# Designing an antibody Fv against a cyanobacterial L,D-transpeptidase

The target is an L,D-transpeptidase from Cyanophyceae, possibly a single domain of it.

Target sequence: MNSHKKKLNELYIKLNEKIHLVIKLSDRRVYLYQDDQLKTSYPIAIGREGWETPTGTHKVIQKIPNPSWENPFTEEIIPPGPENPLGERWIGFWTDGKNYIGFHGTPNAETVGQAISHGCVIMFDQDLQALFEKVRIGTIVVVEP

Starting Fv, numbered sequentially along each chain, its residues marked VH or VL below: VH: EVQLVESGGGLVQPGGSLRLSCAASGFTSIMYGMHWVRQAPGKGLEWVASINTIMGGTSYADSVKGRFTISADTSKNTAYLQMNSLRAEDTAVYYCAREVAFALGYWGQGTLVTVSS VL: DIQMTQSPSSLSASVGDRVTITCRASQSILYALAWYQQKPGKAPKLLIYSASTLLSGVPSRFSGSRSGTDFTLTISSLQPEDFATYYCQQGYSLPFTFGQGTKVEIK

Predicted structure:
């Protein structure tokens, strides 16, 4: 076994193991904690009335760079690109087995800060890219009112 | 191939009750909400109620709150509108509709409700 | 509640004319605006969603645009089958609200 590679892996795990996210719906922000200390936060859009983002404790279950999107009217698959409403990254943290809720970006920056989604958490693409680099499968995501 | 079919409309006296049904077929996803929209004779469109068929949340127009109840039976792919304490101003064609992308993408044919002495 | 002010209430036009219908929201609704066509005795039919996205199967003579809280439906060359009443609808928040409608009559 290469001892340099093992040491690099241990440093990587150490840097990432203590990250958790708190979404405060009333703040319309996501807070990133490392070692239980707040490190940064980002503005978000949330689910609107009747489509509230599910509260409780969840885990990151999906990380997808450059996601495709299925158009709900035409069922056409839209590839990654400027016409894709999901933006450049997807971080999923909730499912009922058929439907998924997660963080995604947006081509329409004015959406951020609004209660306008069907439950997903919408971020500026730049902020989401930064978040994507910091989380991993299993990262705790807490959703609070 | 996507169809919504309303039923249960009719003539009813003020203070009476009716239950409308909206049978859905041909949908591949039920993630989006179901809505009831009404149109009084010669008038425009008025949103009445919605249900999120995934999360179960409901919402009502102020004009019907407390009198109408929206529900769904996902095993039958059917939404319902229980209308109680009906008034003359509730007279309308009632449409069910399925929301997609902040719009009402699919509509039924409508069912007429007439509230009259 | 968000009010949608639609104008004109009616218009008459000839086949081939360019027709414009406007809708103004009482507050920001972002891009969450839809346009519907309704023919007598029929349910409304969605034409445009997200302010400017044409539903598949809708003729390309229909288009939608947005400037702030002002929204426009344009029919570039009116056809006889376009005789109908048109409604805008905001989908930004519940209750969903509709404009009062515009009746388009073909001369």
């Amino acid at each position: 076994m290469n001892s340099h590679k093992k040491k690099l892996n241990e440093l990587y795990i150490k840097l990432n193991e203590k990250i958790h996210l708190v979404i405060k719906l009333s703040d319309r922000r996501v807070y990133l904690y490392q070692d239980d200390q707040l490190k940064t936060s980002y503005p978000i859009a949330i689910g609107r009335e009747g489509w509230e983002t599910p509260t409780g404790t969840h885990k990151v279950i999906q990380k997808i760079p450059n996601p495709s999107w299925e158009n709900p009217f035409t069922e056409e698959i839209i590839p990654p690109g400027p016409e894709n409403p999901l933006g450049e990254r997807w971080i999923g943290f909730w499912t009922d087995g058929k439907n998924y809720i997660g963080f995604h970006g947006t081509p329409n920056a004015e959406t951020v800060g609004q209660a306008i989604s069907h439950g997903c958490v919408i971020m500026f693409d730049q902020d989401l890219q930064a978040l994507f680099e910091k989380v991993r499968i299993g990262t705790i995501v807490v959703v609070e009112p | 191939e996507v169809q919504l079919v309303e039923s249960g409309g009719g003539l009813v006296q003020p203070g009476g009750s009716l239950r409308l049904s909206c049978a859905a077929s041909g949908f591949t996803s039920i993630m989006y909400g179901m809505h009831w929209v009404r149109q009084a004779p010669g008038k425009g469109l008025e949103w009445v109620a919605s249900i999120n068929t995934i999360m179960g949340g409901t919402s009502y127009a102020d004009s019907v709150k407390g009198r109408f109840t929206i529900s769904a039976d996902t095993s039958k792919n059917t939404a319902y509108l229980q209308m109680n304490s009906l008034r003359a101003e509730d007279t309308a064609v009632y449409y069910c509709a399925r929301e997609v992308a902040f719009a009402l993408g699919y509509w039924g044919q409508g069912t007429l409700v007439t509230v009259s002495s | 509640d968000i009010q949608m002010t639609q104008s004109p209430s009616s218009l008459s036009a000839s086949v081939g004319d360019r027709v414009t219908i406007t809708c103004r929201a009482s507050q920001s609704i972002l891009y969450a605006l839809a346009w519907y066509q309704q023919k007598p005795g029929k349910a409304p039919k969605l034409l445009i969603y997200s302010a400017s996205t044409l539903l598949s199967g809708v003729p390309s003579r229909f288009s939608g645009s947005r400037s702030g809280t002002d929204f426009t439906l344009t029919i570039s060359s009116l056809q006889p089958e376009d005789f109908a009443t048109y409604y805008c609808q905001q989908g930004y928040s519940l209750p969903f609200t509709f404009g009062q409608g515009t009746k388009v009559e073909i001369k």

All structures and binding outcomes here are computed predictions, not assay results.

## The CDR loops and VL framework

Trial 1. Would aspartate in place of VH Gly57, leucine in place of VL Tyr49 and tyrosine in place of VL Phe96 make a stronger or weaker candidate than the starting design, our first template?

Result: Far weaker, the prediction says. In the template, these positions respectively graze the target's Gly50, rest on Phe73 and lie against Arg48. The variant has no reliable modelled placement, so no single change can be blamed.

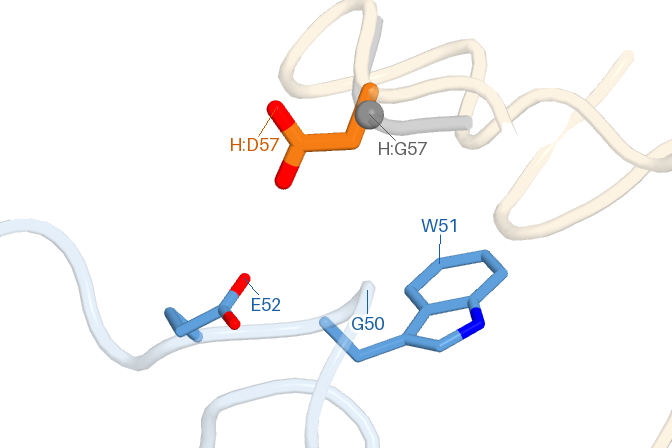
Aspartate in place of VH Gly57 near Gly50, Trp51 and Glu52, with the old side chain gray, the new orange and target residues blue. Only one of the repeated predictions is pictured each time, with dashes for its possible hydrogen bonds; only those that persist from model to model count as bonds in the text.

Trial 2. With tryptophan in place of VH Phe102, does binding go down?

Result: No, it is predicted to rise, and this becomes the template. In CDR-H3, phenylalanine leans on the target's Ile116 and His118. Tryptophan keeps the Ile116 contact and hydrogen-bonds to that residue's backbone. Its ring NH, a donor phenylalanine lacks, probably explains the gain.

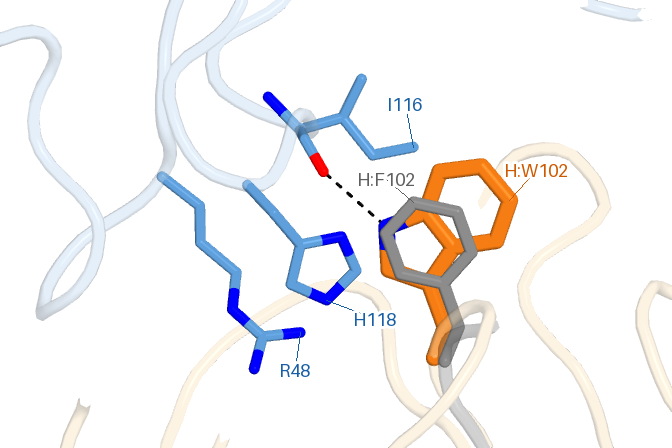
Tryptophan in place of VH Phe102, with Arg48, Ile116 and His118.

Trial 3. With leucine in place of VL Ala32, how well does the Fv bind?

Result: Probably better than before, so the template takes the change. This CDR-L1 alanine makes no lasting contact, whereas leucine reaches the target's Ile116, plausibly burying more hydrophobic surface. In exchange, VH Trp102 gives up its packing on Ile116, and VH Tyr106 loses a hydrogen bond to the Pro72 backbone.

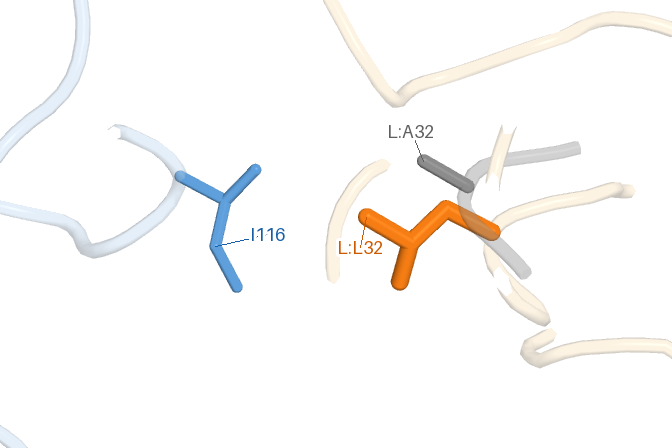
Leucine in place of VL Ala32, with Ile116.

Trial 4. Do glycine in place of VH Glu99, leucine in place of VL Tyr31 and methionine in place of VL Leu32 give the target a stronger partner?

Result: No, a far weaker one is predicted, with no dependable bound structure. Glycine cannot reproduce the glutamate's salt bridge to Arg48 or hydrogen bond to His118. Leucine lacks the hydroxyl of the tyrosine, which hydrogen-bonds to Asn108, and methionine alters the side chain covering Ile116. Any of these could contribute.

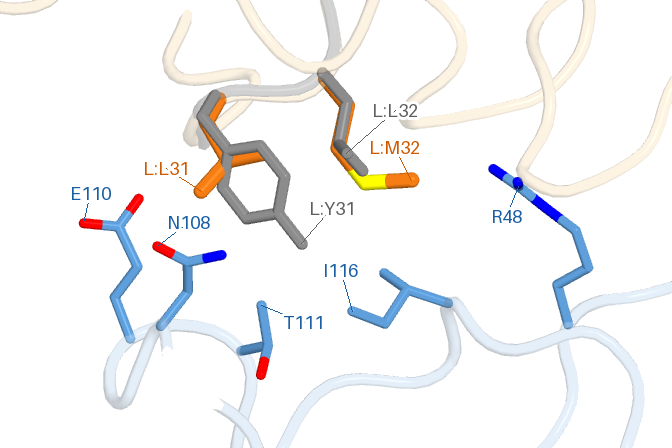
Leucine in place of VL Tyr31 and methionine in place of VL Leu32, with Arg48, Asn108, Glu110, Thr111 and Ile116.

## The target's Trp51 and Trp94 face

Trial 5. What is the binding outcome of phenylalanine in place of VH Met55?

Result: Essentially unchanged binding is predicted, and the template stays. From CDR-H2, methionine touches Pro54 and Trp94, and the ring adds Trp51 and Ile101. However, VH Tyr32 and VH Glu99 stop packing against His118, which may offset the wider coverage.

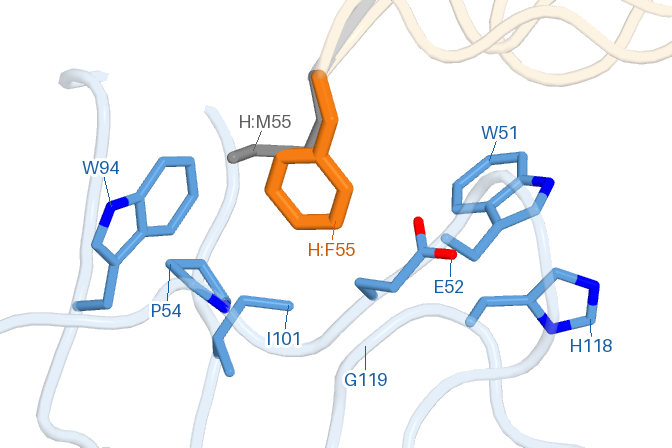
Phenylalanine in place of VH Met55, with Trp51, Pro54, Trp94, Ile101 and nearby target residues.

Trial 6. Would valine in place of VH Ile54 make a stronger or weaker candidate?

Result: Neither; it is predicted to be equivalent and is not kept. One carbon shorter, this CDR-H2 side chain still meets the target's Asn99 but leaves Trp94, a contact that apparently matters little here.

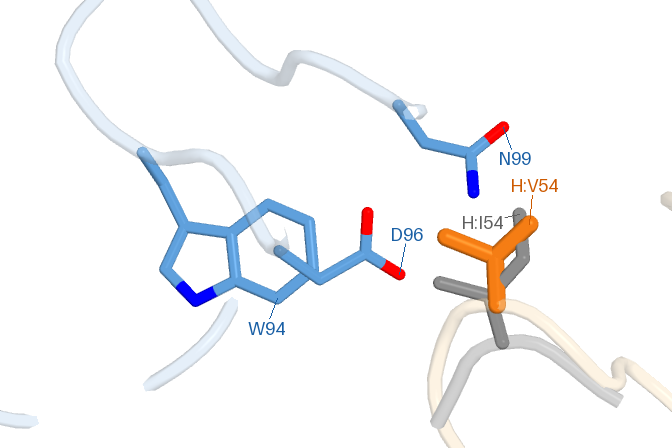
Valine in place of VH Ile54, with Trp94, Asp96 and Asn99.

Trial 7. With phenylalanine in place of VH Met55 and leucine in place of VH Ala101, does binding fall?

Result: No, predicted binding improves, and both changes enter the template. Phenylalanine spreads over the same patch as before. In CDR-H3, alanine only brushes Phe73, while leucine nestles against Trp69, Pro72 and Phe73, a good hydrophobic match. Since phenylalanine alone is neutral, leucine probably drives the gain, though it may need its partner.

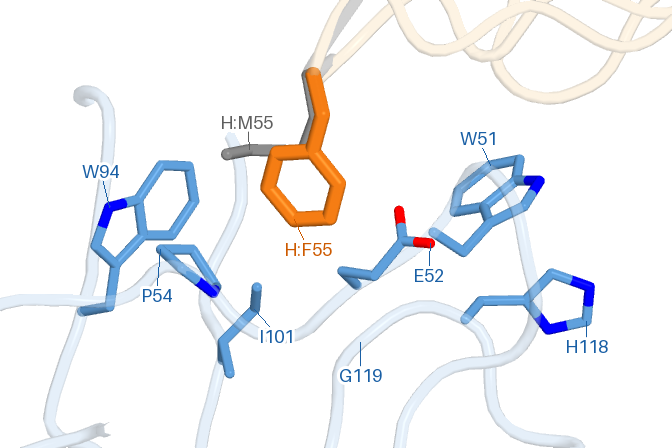
Phenylalanine in place of VH Met55, with Trp51, Pro54, Trp94, Ile101 and their target neighbors.

Trial 8. On this template, how well does the Fv bind with valine in place of VH Ile54?

Result: Probably about as well as before, so isoleucine stays. Valine again keeps Asn99 and drops Trp94. A hydrogen bond from VH Tyr32 to Asn99 also disappears, at no evident cost.

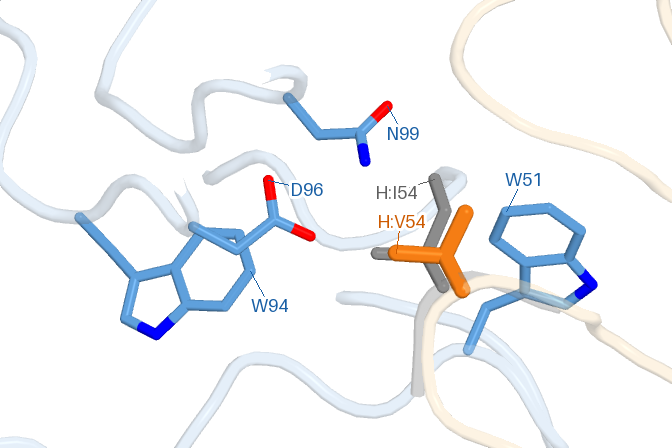
Valine in place of VH Ile54, with Trp51, Trp94, Asp96 and Asn99.

Trial 9. Do arginine in place of VH Gly33 and tyrosine in place of VH Gly57 make a stronger partner?

Result: No, a much weaker one is predicted. The glycines, in CDR-H1 and CDR-H2, scarcely reach the target. Both replacements press on Gly50 and Trp51, and arginine hydrogen-bonds to the Glu49 backbone. But it also brings positive charge close to the target's Arg48, and VH Glu99 loses its bond to His118. Repulsion and crowding may outweigh the added contacts.

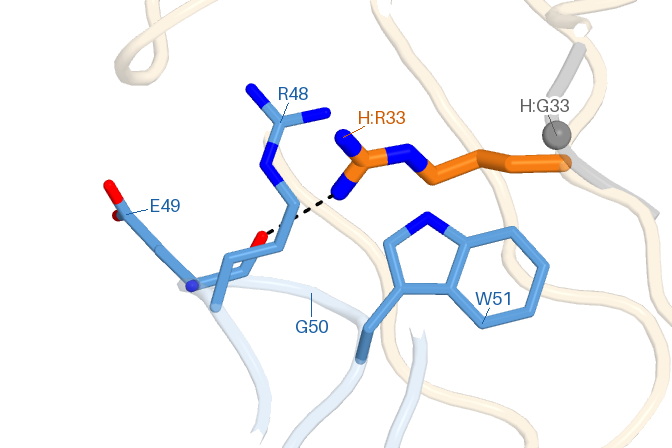
Arginine in place of VH Gly33, with Arg48, Glu49, Gly50 and Trp51.

Trial 10. What is the outcome of valine in place of VH Ile54, glycine in place of VH Ser59 and isoleucine in place of VL Leu94?

Result: Improved binding is predicted, and all three join the template. Valine now touches Trp51 as well as Trp94 and Asn99. Glycine gives up serine's hydrogen bond to Glu49, while the CDR-L3 isoleucine settles against that glutamate, which leucine only skims. Valine alone is neutral, so the gain presumably involves the other changes, whose shares are unknown.

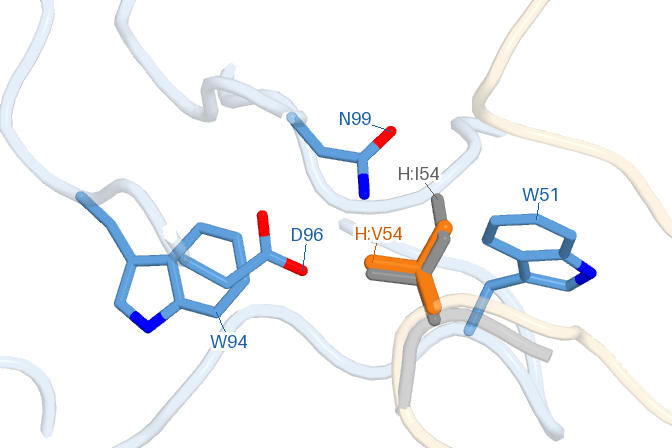
Valine in place of VH Ile54, with Trp51, Trp94, Asp96 and Asn99.

Trial 11. Would asparagine in place of VH Phe55 and serine in place of VH Trp102 make a stronger or weaker candidate?

Result: Far weaker, by prediction. Asparagine abandons the hydrophobic patch around Pro54, Trp94 and Ile101. Serine loses the bond to the Ile116 backbone and hardly reaches His118. Both small polar side chains seem unable to cover what the rings cover.

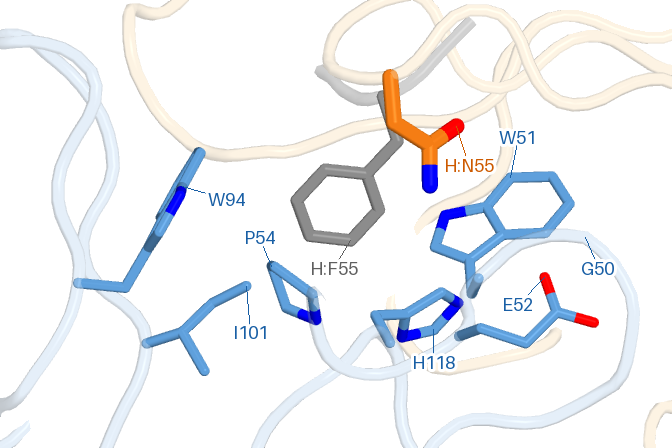
Asparagine in place of VH Phe55, with Trp51, Pro54, Trp94, Ile101 and surrounding target residues.

## CDR-H1 and the target's Asn99

Trial 12. With threonine in place of VH Ile30, does binding drop?

Result: No, it is predicted to stay level, and the template is unchanged. Isoleucine touches the target's Lys98 and Asn99, threonine only Lys98. This polar surface seems to tolerate either.

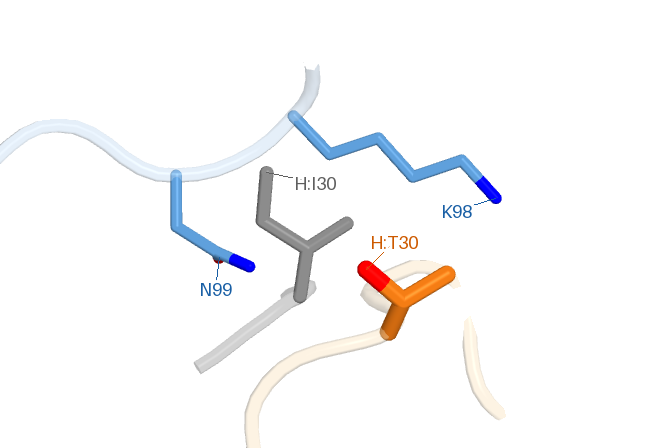
Threonine in place of VH Ile30, with Lys98 and Asn99.

Trial 13. With histidine in place of VH Tyr32, how well does the Fv bind?

Result: Probably much as before, so tyrosine remains. Tyrosine just grazes Trp51, whereas histidine hydrogen-bonds to Asn99. Such a bond may merely replace one to water.

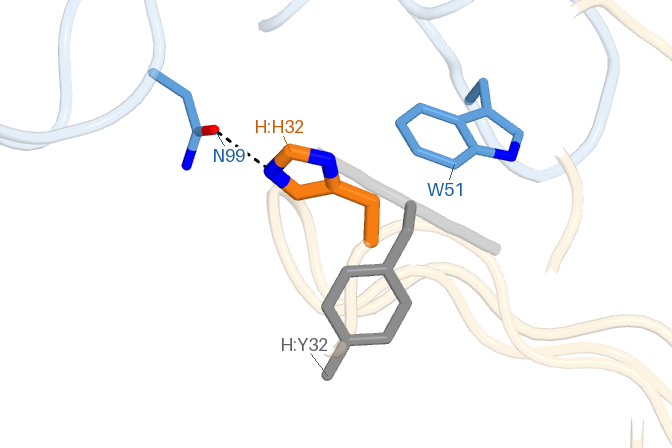
Histidine in place of VH Tyr32, with Trp51 and Asn99.

## Around the target's Arg48

Trial 14. Does aspartate in place of VH Glu99 give the target a stronger partner?

Result: No, a weaker one is predicted. This CDR-H3 position keeps its charge and its hydrogen bond to His118 but loses the salt bridge to Arg48, probably because aspartate is too short. VH Val54 also loses its packing, and added contacts from VH Trp102 evidently do not compensate.

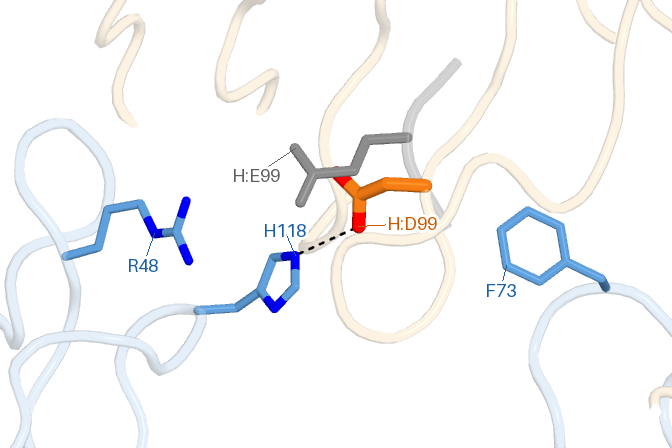
Aspartate in place of VH Glu99, with Arg48, Phe73 and His118.

Trial 15. What is the outcome of methionine in place of VH Val100 and glutamate in place of VL Phe96?

Result: Impaired binding is predicted. Methionine retains valine's contacts with Pro72 and Phe73, and the CDR-L3 glutamate trades ring packing on Arg48 for a salt bridge. These contacts do not explain the decline, though burying a second acid near VH Glu99 could be costly.

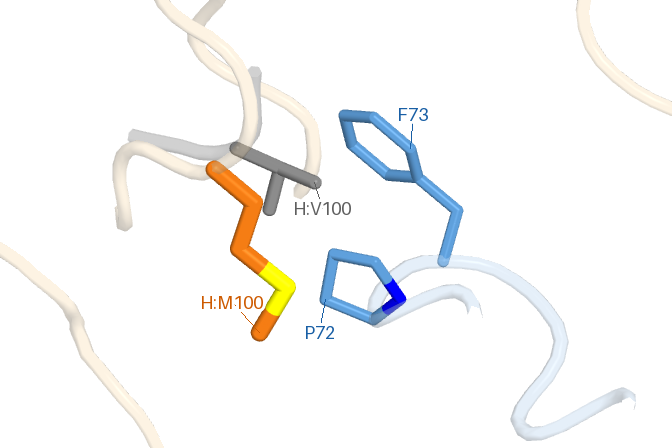
Methionine in place of VH Val100, with Pro72 and Phe73.

Trial 16. Would serine in place of VH Glu99, threonine in place of VL Tyr31 and tyrosine in place of VL Phe96 make a stronger or weaker candidate?

Result: Much weaker, the prediction says. Serine loses Arg48 and His118, and threonine loses Asn108 and Thr111. The new tyrosine hydrogen-bonds to Arg48, apparently too little to make up for this. The missing salt bridge is a likely contributor, given the result with aspartate.

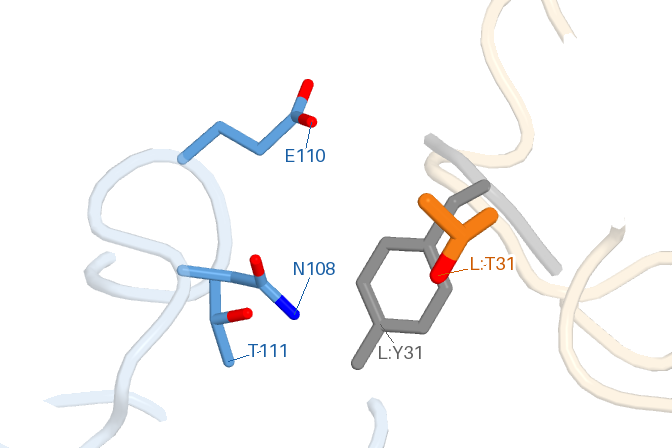
Threonine in place of VL Tyr31, with Asn108, Glu110 and Thr111.

## The whole interface

The best design is the template from trial 10, predicted to bind far better than the start, with a confidently modelled interface. It carries VH Val54, Phe55, Gly59, Leu101 and Trp102, plus VL Leu32 and Ile94.

Final sequence: VH: EVQLVESGGGLVQPGGSLRLSCAASGFTSIMYGMHWVRQAPGKGLEWVASINTVFGGTGYADSVKGRFTISADTSKNTAYLQMNSLRAEDTAVYYCAREVLWALGYWGQGTLVTVSS VL: DIQMTQSPSSLSASVGDRVTITCRASQSILYLLAWYQQKPGKAPKLLIYSASTLLSGVPSRFSGSRSGTDFTLTISSLQPEDFATYYCQQGYSIPFTFGQGTKVEIK

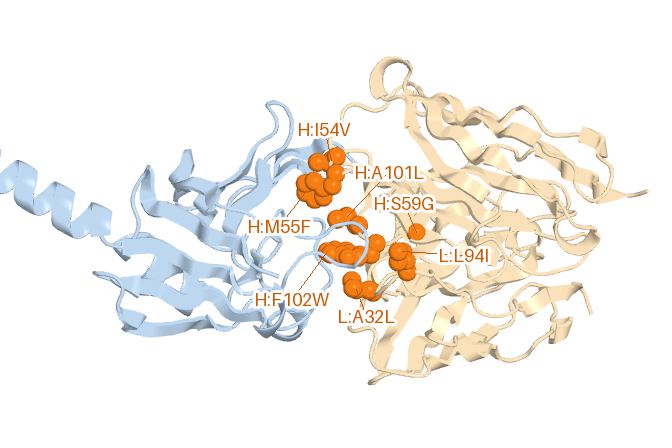
The final complex, target pale blue and binder pale orange, with side chains that differ from the start as orange spheres.

The predictions favor a full-length glutamate at VH 99, reaching the target's Arg48 and His118. Around Ile116 they favor tryptophan at VH 102 for its backbone hydrogen bond and leucine at VL 32 for hydrophobic cover. The Trp69, Pro72 and Phe73 patch appears to suit leucine at VH 101, and the Pro54 and Trp94 patch a large nonpolar side chain at VH 55. VH 30, 32 and 54 tolerate the substitutions tried.

On these predictions, avoid shortening VH Glu99. Evidence from combined changes also cautions against positive charge beside Arg48, enlarging VH Gly33 and Gly57, small polar residues at VH 55 and 102, and replacing VL Tyr31, Tyr49 or Phe96.